# Tuning a minibinder against the sulfurtransferase TusA

A cysteine sits in a loop on the surface of the sulfurtransferase TusA, followed by a proline and a leucine-rich helix. Together with a neighbouring helix, they form a hydrophobic patch edged with charged and polar side chains. This was the site for a 78-residue minibinder.

The target sequence: MTEIHIDKRVDATGLACPLPLLKAKQALNSLEVGQVLEVIATDAGSVRDFKAYADLSNHELISTTENNQTYIHLLRRG

The starting binder: GPSLREIVKEEIRILLEEYGHLPSAGSDEEVARDFLQLLREADESDLDAARAEFTALLQIMVRYGYIRALKIILEELQ

In silico complex, binder last:
Amino acid sequence: MTEIHIDKRVDATGLACPLPLLKAKQALNSLEVGQVLEVIATDAGSVRDFKAYADLSNHELISTTENNQTYIHLLRRG
Amino acid sequence: GPSLREIVKEEIRILLEEYGHLPSAGSDEEVARDFLQLLREADESDLDAARAEFTALLQIMVRYGYIRALKIILEELQ
């Protein structure tokens, strides 16, 4: 991935699941279709949660990356 | 047809019938509060999409054991 414009960022570090997902949904509600949300989480359970949520929604999980026990999720509003 | 509020209320009743006997996790109050705020602010213009998203959120909450949170939510929706 060379360049993706991030329209909004949510800091969900320190939050236990499912709170990162709930905060992400609130942020997605404020975006236009096609816009991109970045969510930063520290609970490893967020990986499964964001995938499950995207699979059941119109939103696209663009990527999940891990760095030093931090998980960065990119979601496109569907 | 039923409103999003009524759909979610019924789904919670069904989940509590199956899982309501299980012990609950911590942070139930915060999870319930955030969920209720999302439901209050929900865009019902595409009811099928909204329903799918809330179903996903509820399933994930059950997976993490937020059973008391579901009870709090149901009580508030009464």

Every structure and outcome here is a prediction, with no experimental measurement behind it.

In the starting model, the binder's second helix laid Glu30, Val31, Asp34 and Leu38 along the target from Pro18 to Gln26, with Asp34 forming a salt bridge to target Lys23. Its third helix contributed Glu53, Ala56, Leu57, Arg63 and Tyr64, and Tyr66 in the following loop reached the backbone of the target's cysteine, Cys17. A script chose the mutations, and each trial was built on and compared with the baseline, meaning the best design up to that point.

## Trial 1: Leu38Arg/Ala56Ser

After Leu38Arg/Ala56Ser, the predicted affinity for the target was far lower. Binder Leu38 had rested against target Leu22, Lys25 and Gln26, and binder Ala56 against target Leu56. The variant could not be placed reliably. Arginine may have been repelled by Lys25, and serine may have suited a leucine neighbour less well, but the effects could not be separated. The starting design remained the baseline.

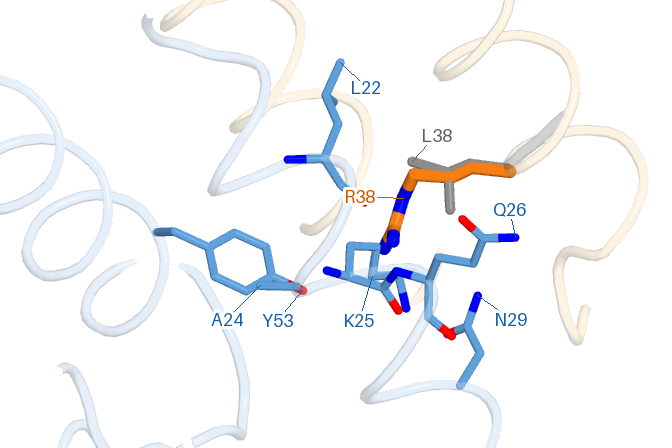
Leu38Arg overlaid on the earlier pose near target Leu22, Lys25 and Gln26, with the old side chain gray, the new one orange and target residues blue. Here and below, any dashes link polar atoms that lie close in one sampled model; the discussion ignores those that don't recur across predictions.

## Trial 2: Glu53Met/Ile60Lys

With Glu53Met/Ile60Lys, binding was expected to fall sharply relative to the baseline. Binder Glu53 had formed a salt bridge with target Lys25, hydrogen-bonded to target His59 and leaned on target Tyr53, while binder Ile60 only grazed the surface. No dependable binding mode emerged. Methionine cannot replace those polar bonds, although the added lysine may also have hurt.

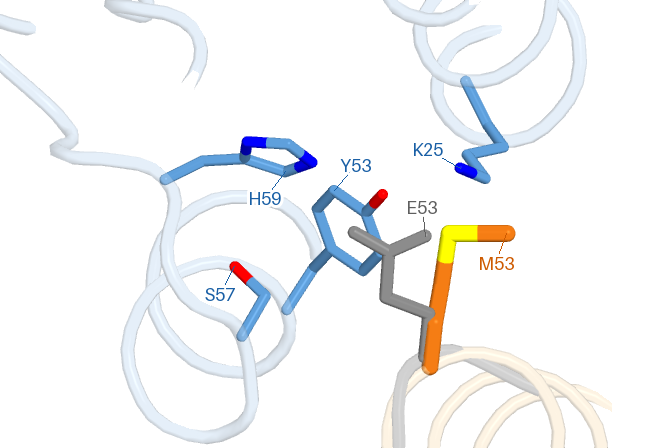
Glu53Met overlaid on the earlier pose, with target Lys25, Tyr53 and His59.

## Trial 3: Leu38Trp/Leu57Phe

Leu38Trp/Leu57Phe left the binder's modelled hold looser than the baseline's. Both binder leucines had touched target Leu22, and Leu57 also nestled against target Leu21 and Tyr53. The aromatic replacements kept the hydrophobic character but may have been too bulky. The variant's placement was too uncertain to confirm that.

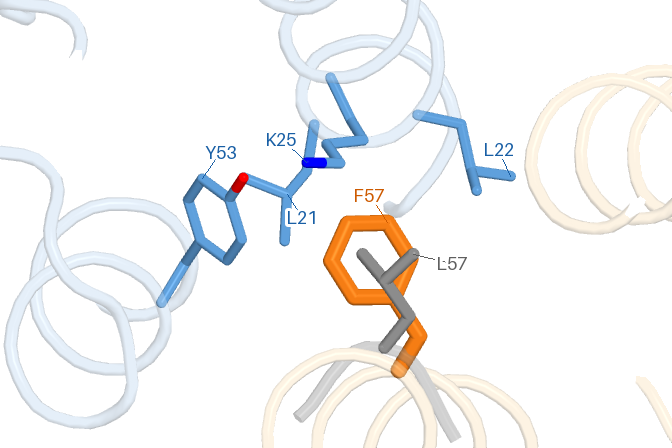
Leu57Phe among target Leu21, Leu22, Lys25 and Tyr53.

## Trial 4: Glu41Pro/Tyr66Phe

After Glu41Pro/Tyr66Phe, the computed affinity was about the same, and neither mutation was kept. Binder position 41 had no consistent target contact before or after. Binder Phe66 still lay against target Pro18 but, lacking a hydroxyl, lost the hydrogen bond to the Cys17 backbone. That bond appeared dispensable, though a new one from binder Glu53 to target Tyr53 may have compensated.

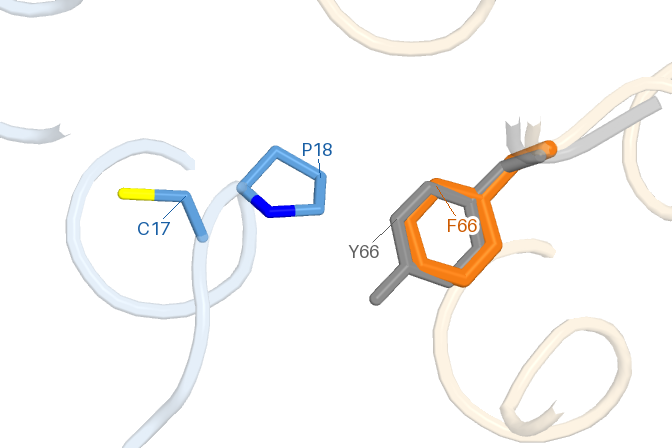
Tyr66Phe beside target Cys17 and Pro18.

## Trial 5: Glu53Thr

With Glu53Thr alone, binding was expected to drop far below the baseline. The model no longer settled on a trustworthy complex. Threonine is short and uncharged, so it probably could not replace the glutamate's links to target Lys25 and His59. Its branching close to the backbone is also less favorable in a helix.

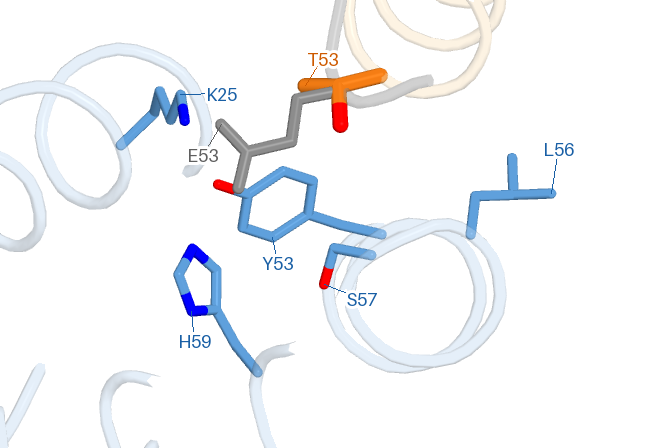
Glu53Thr with target Lys25, Tyr53, Ser57 and His59.

## Trial 6: Glu30Ala/Leu38Met

Glu30Ala/Leu38Met made the predicted grip much looser. On the binder's second helix, Glu30 had covered target Leu19, and Leu38 had met target Leu22, Lys25 and Gln26. Alanine offers less surface and methionine is more flexible than leucine, so either could have cost packing. There was no reliable structure to decide between them.

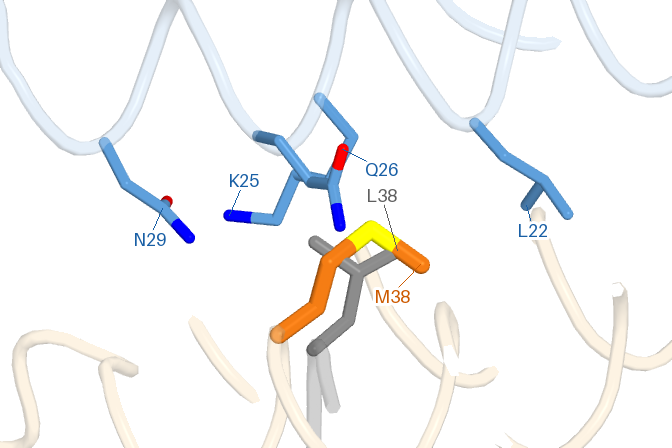
Leu38Met near target Leu22, Lys25, Gln26 and Asn29.

## Trial 7: Ala56Glu

After Ala56Glu, the predicted affinity was lower. The methyl group of binder Ala56 had sat against target Leu56. The variant's contacts were uncertain, but a long, charged side chain was plausibly a poor partner for that hydrophobic spot.

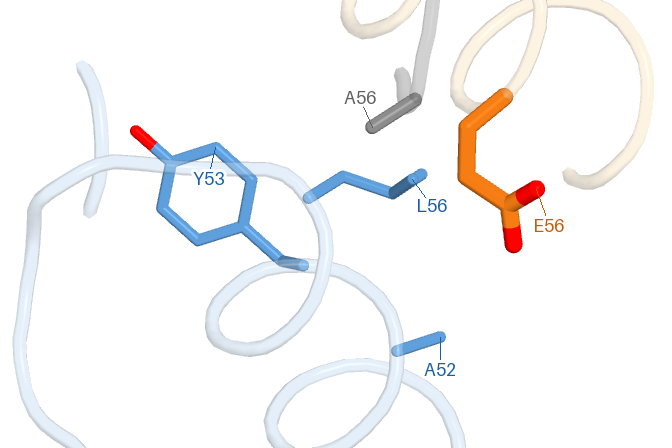
Ala56Glu facing target Ala52, Tyr53 and Leu56.

## Trial 8: Glu53Lys/Leu57Met

For Glu53Lys/Leu57Met, binding was expected to decrease greatly. The binder found no convincing position on the target. Reversing the charge at binder position 53 would turn the attraction to target Lys25 into repulsion, a likely source of the loss. The methionine's own effect, where leucine had met target Leu21, Leu22 and Tyr53, could not be read from this pair.

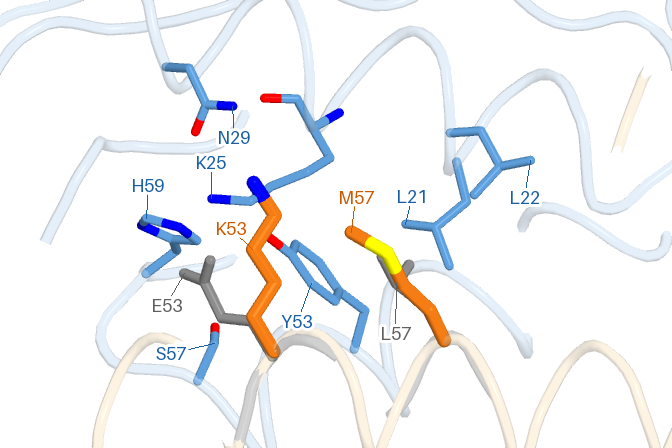
Glu53Lys/Leu57Met overlaid on the earlier pose, with target Leu22, Lys25, Tyr53 and His59.

## Trial 9: Val31Ala/Glu53Phe

Val31Ala/Glu53Phe left the modelled hold far weaker than the baseline's. Binder Val31 had fitted against target Pro18 and Leu19, and alanine would cover less of them. Phenylalanine, meanwhile, removed the carboxylate that engaged target Lys25 and His59. Both helices may have lost support, though the resulting complex was too doubtful to show it.

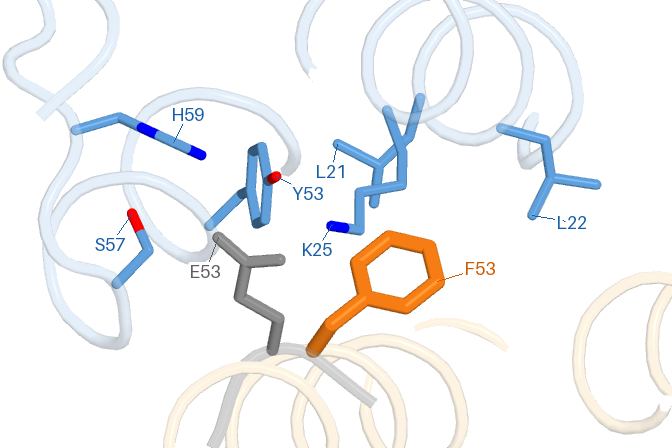
Glu53Phe with target Leu21, Leu22, Lys25, Tyr53 and His59.

## Trial 10: Glu53Gln/Leu57Val

After Glu53Gln/Leu57Val, the computed affinity was much lower. No arrangement of the two proteins was well supported. Glutamine resembles glutamate in shape but cannot form a salt bridge with target Lys25, and valine has less reach than leucine toward target Leu21 and Leu22. Either could have accounted for the decline.

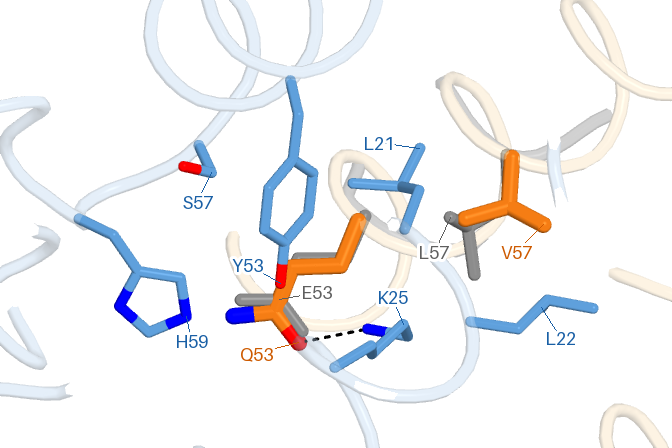
Glu53Gln/Leu57Val near target Leu21, Leu22, Lys25 and His59.

## Trial 11: Glu53Phe

With Glu53Phe by itself, binding was expected to decrease. The ring still touched target Tyr53, but the bonds to target Lys25 and His59 were gone. Binder Val31, Leu38 and Ala56 also lost packing, while binder Glu41 gained a hydrogen bond to target Asn29. The setback was smaller than in trial 9, suggesting that Val31Ala had carried its own cost there.

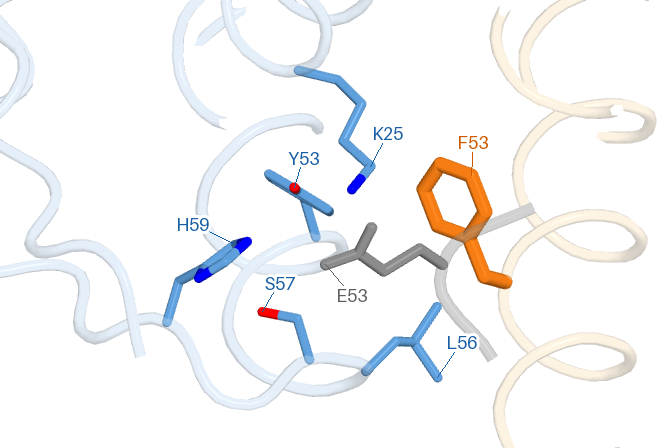
Glu53Phe beside target Lys25, Tyr53, Leu56 and His59.

## Trial 12: Val31Tyr/Glu41Gln

Val31Tyr/Glu41Gln loosened the predicted hold, leaving the starting design as the baseline. Binder Tyr31 stayed in contact with target Pro18 and Leu19 and added a hydrogen bond to the backbone of target Ala16. Binder Gln41 merely brushed target Asn29. These contacts did not explain the loss.

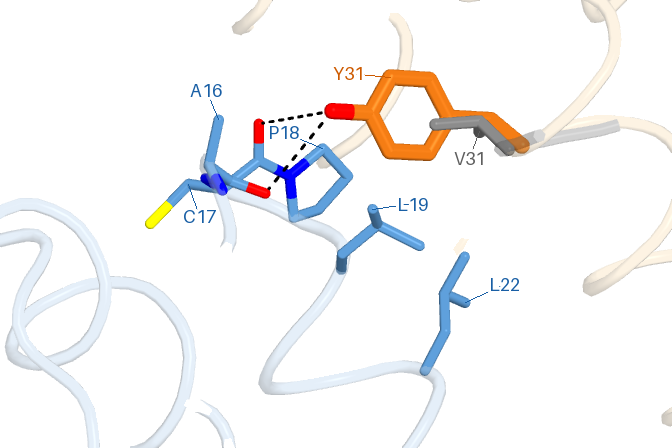
Val31Tyr next to target Ala16, Pro18 and Leu19.

## Trial 13: Met61Ile/Tyr64His

After Met61Ile/Tyr64His, the predicted affinity was far higher, and both mutations entered the baseline. Binder His64 gave up the tyrosine's hydrogen bond to the backbone of target Gly45. It kept the contact with target Cys17 and the hydrogen bond to target Asp49, and newly pressed against target Pro18. Binder Ile60 also gained contact with target Tyr53.

The smaller ring may have fitted the cysteine loop more closely. Binder position 61 only skimmed Pro18 before and after, but it could have helped indirectly, so the credit belonged to the pair.

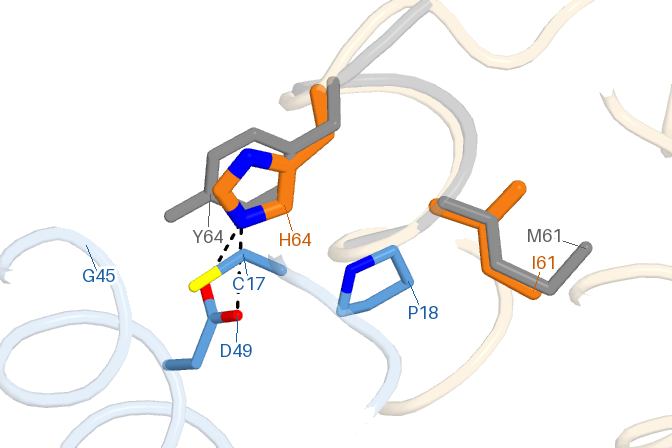
Met61Ile/Tyr64His with target Cys17, Pro18, Gly45 and Asp49.

## Trial 14: Leu38Asn

Once Leu38Asn was added, binding was expected to increase, and this variant became the baseline. Binder Asn38 still lay against target Lys25 and Gln26, and it formed hydrogen bonds to target Asn29 and the backbones of target Leu22 and Gln26. A compact amide apparently suited this polar edge better than leucine. Elsewhere, binder Asp43 gained a salt bridge with target Arg77, and binder Glu53 added a hydrogen bond to target Tyr53 and contact with target Ser57.

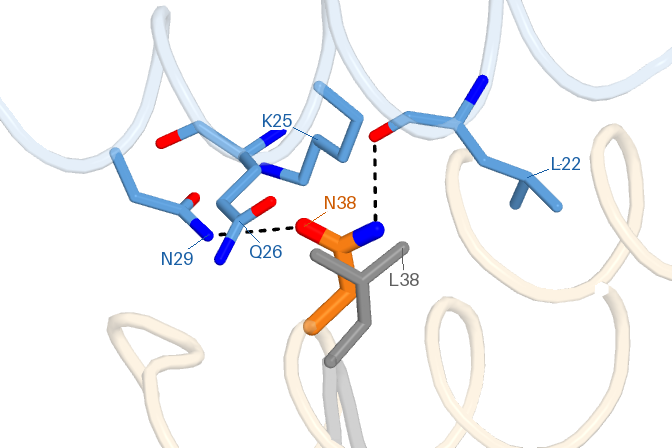
Leu38Asn among target Leu22, Lys25, Gln26 and Asn29.

## Trial 15: Val31Tyr/His64Lys

Val31Tyr/His64Lys left the modelled grip far looser than the new baseline's. The variant had no credible bound structure. Lysine could in principle pair with target Asp49, but it lacks the ring that binder His64 had set against target Cys17 and Pro18. Val31Tyr had already appeared in a losing pair and may have shared the blame.

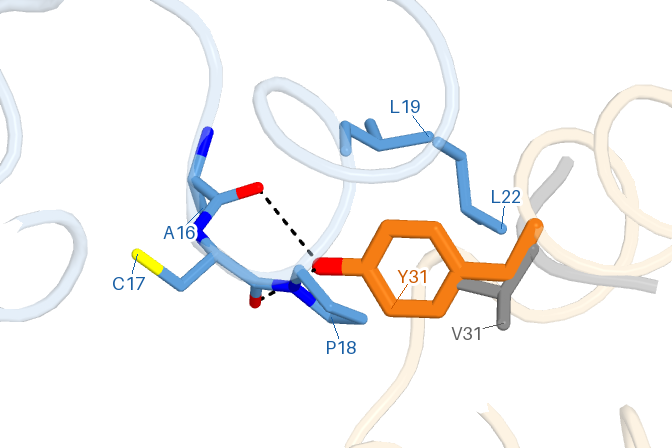
Val31Tyr near target Ala16, Cys17, Pro18 and Leu19.

## Trial 16: Asn38Gln/Ile60Phe

After Asn38Gln/Ile60Phe, the computed affinity was much lower. Binder Gln38 kept the hydrogen bond to the backbone of target Leu22 but lost those to target Gln26 and Asn29. Binder Phe60 added target Ala52 to the isoleucine's contacts with target Leu21, Asp49 and Tyr53. Other contacts came and went, with binder Val31 leaving target Pro18 and binder Asp43 losing its salt bridge. The larger side chains may have nudged the binder into a poorer fit.

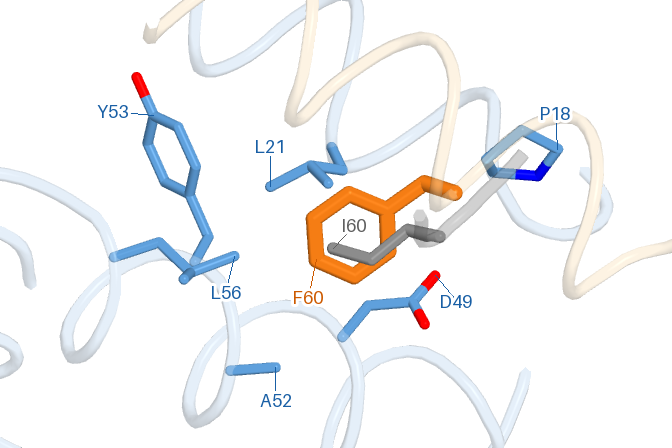
Ile60Phe with target Leu21, Asp49, Ala52 and Tyr53.

## Trial 17: Leu57Met/Ile60Ala

With Leu57Met/Ile60Ala, binding was expected to improve, and both mutations were carried forward. Binder Met57 kept target Leu22 but exchanged target Leu21 and Tyr53 for Lys25, while binder Ala60 hardly reached the surface. Binder Glu53 gained packing against Lys25, though the Asp43 salt bridge and the bond from binder Tyr66 to target Cys17 disappeared. Less bulk at position 60 may have let the helix sit more comfortably, but the contacts alone did not account for the gain.

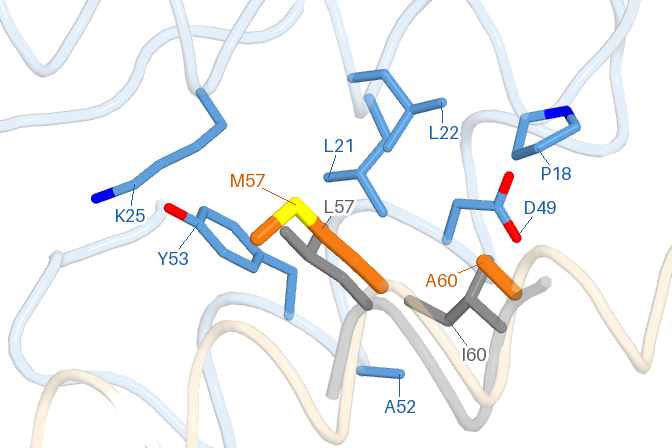
Leu57Met/Ile60Ala facing target Leu21, Leu22, Lys25, Asp49 and Tyr53.

## Trial 18: Glu53Val

Glu53Val left the predicted hold far looser than the baseline's. Valine still touched target Lys25 and Tyr53, but the salt bridge and the hydrogen bonds to target Tyr53 and His59 vanished. So did a baseline salt bridge between binder Glu30 and target Lys23. Hydrophobic contact seemed unable to stand in for the glutamate's polar network.

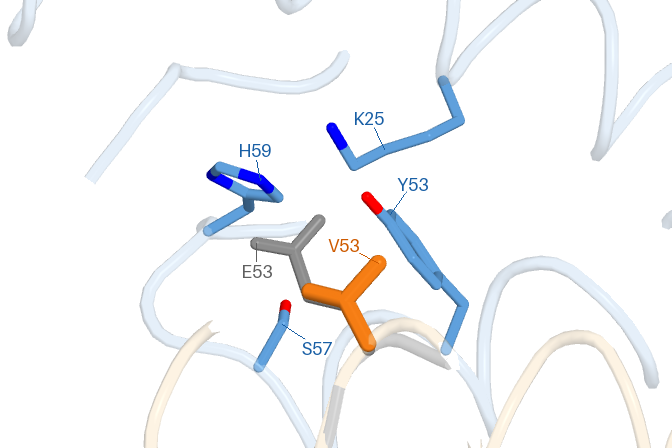
Glu53Val with target Lys25, Tyr53, Ser57 and His59.

## Trial 19: Glu53Asn/Arg63Trp

After Glu53Asn/Arg63Trp, the predicted affinity was far lower, and the baseline stood. Binder Arg63 had formed a salt bridge with target Asp49 despite lying against the like-charged target Arg48. Tryptophan cannot make that bridge, nor can asparagine make the one to target Lys25. With the binder's position unresolved, each mutation's share remained unknown.

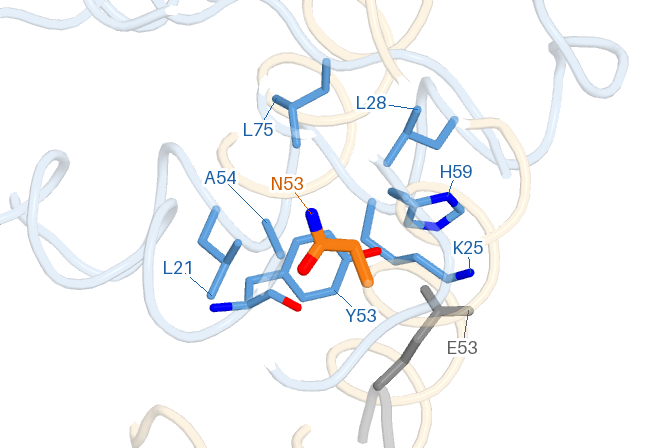
Glu53Asn overlaid on the earlier pose, with target Lys25, Tyr53 and His59.

## The final design: Leu38Asn/Leu57Met/Ile60Ala/Met61Ile/Tyr64His

The best design combined the mutations from trials 13, 14 and 17. It was predicted to bind far better than the starting binder, and its interface was modelled with confidence.

The final sequence: GPSLREIVKEEIRILLEEYGHLPSAGSDEEVARDFLQNLREADESDLDAARAEFTAMLQAIVRHGYIRALKIILEELQ

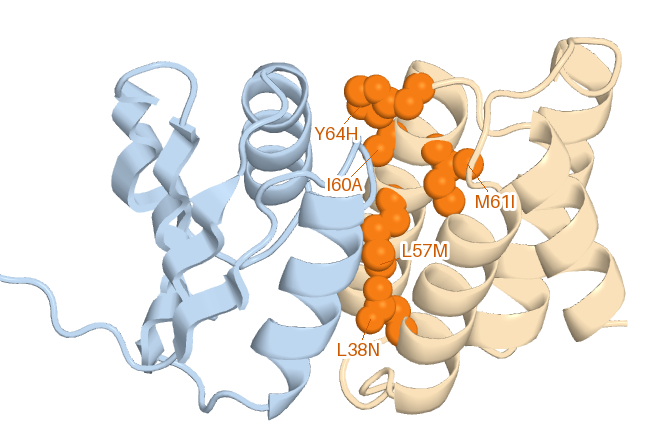
The final complex, with the target pale blue, the binder pale orange and the side chains that differ from the start shown as orange spheres.

## What TusA wants from a binder

The predictions most consistently favored glutamate at binder position 53, where its charge and reach engaged target Lys25, Tyr53 and His59. Every variant that replaced it fared worse, including the single changes to threonine, phenylalanine and valine. They also favored asparagine at binder position 38, hydrogen-bonding to the target helix at Leu22 and Gln26. At binder position 64 they favored histidine, introduced together with Ile61, as a compact polar ring against target Cys17, Pro18 and Asp49.

Between these polar anchors, the models preferred modest hydrophobic side chains on the binder: Val31 on target Pro18 and Leu19, Ala56 on target Leu56, and Met57, paired with a small Ala60, on target Leu22 and Lys25. Either tyrosine or phenylalanine at binder position 66 appeared adequate against Pro18. Binder Glu30 and Asp34 paired with target Lys23, and binder Arg63 with target Asp49, although none of these was tested alone.

The predictions argued against removing or reversing the charge at binder position 53, placing glutamate at 56 and, probably, shrinking Val31. Variants with large aromatics at binder positions 31, 38, 57, 60 or 63, or new positive charges at 38, 60 or 64, also fared worse. Each of those came with a second mutation, so those cautions are less certain.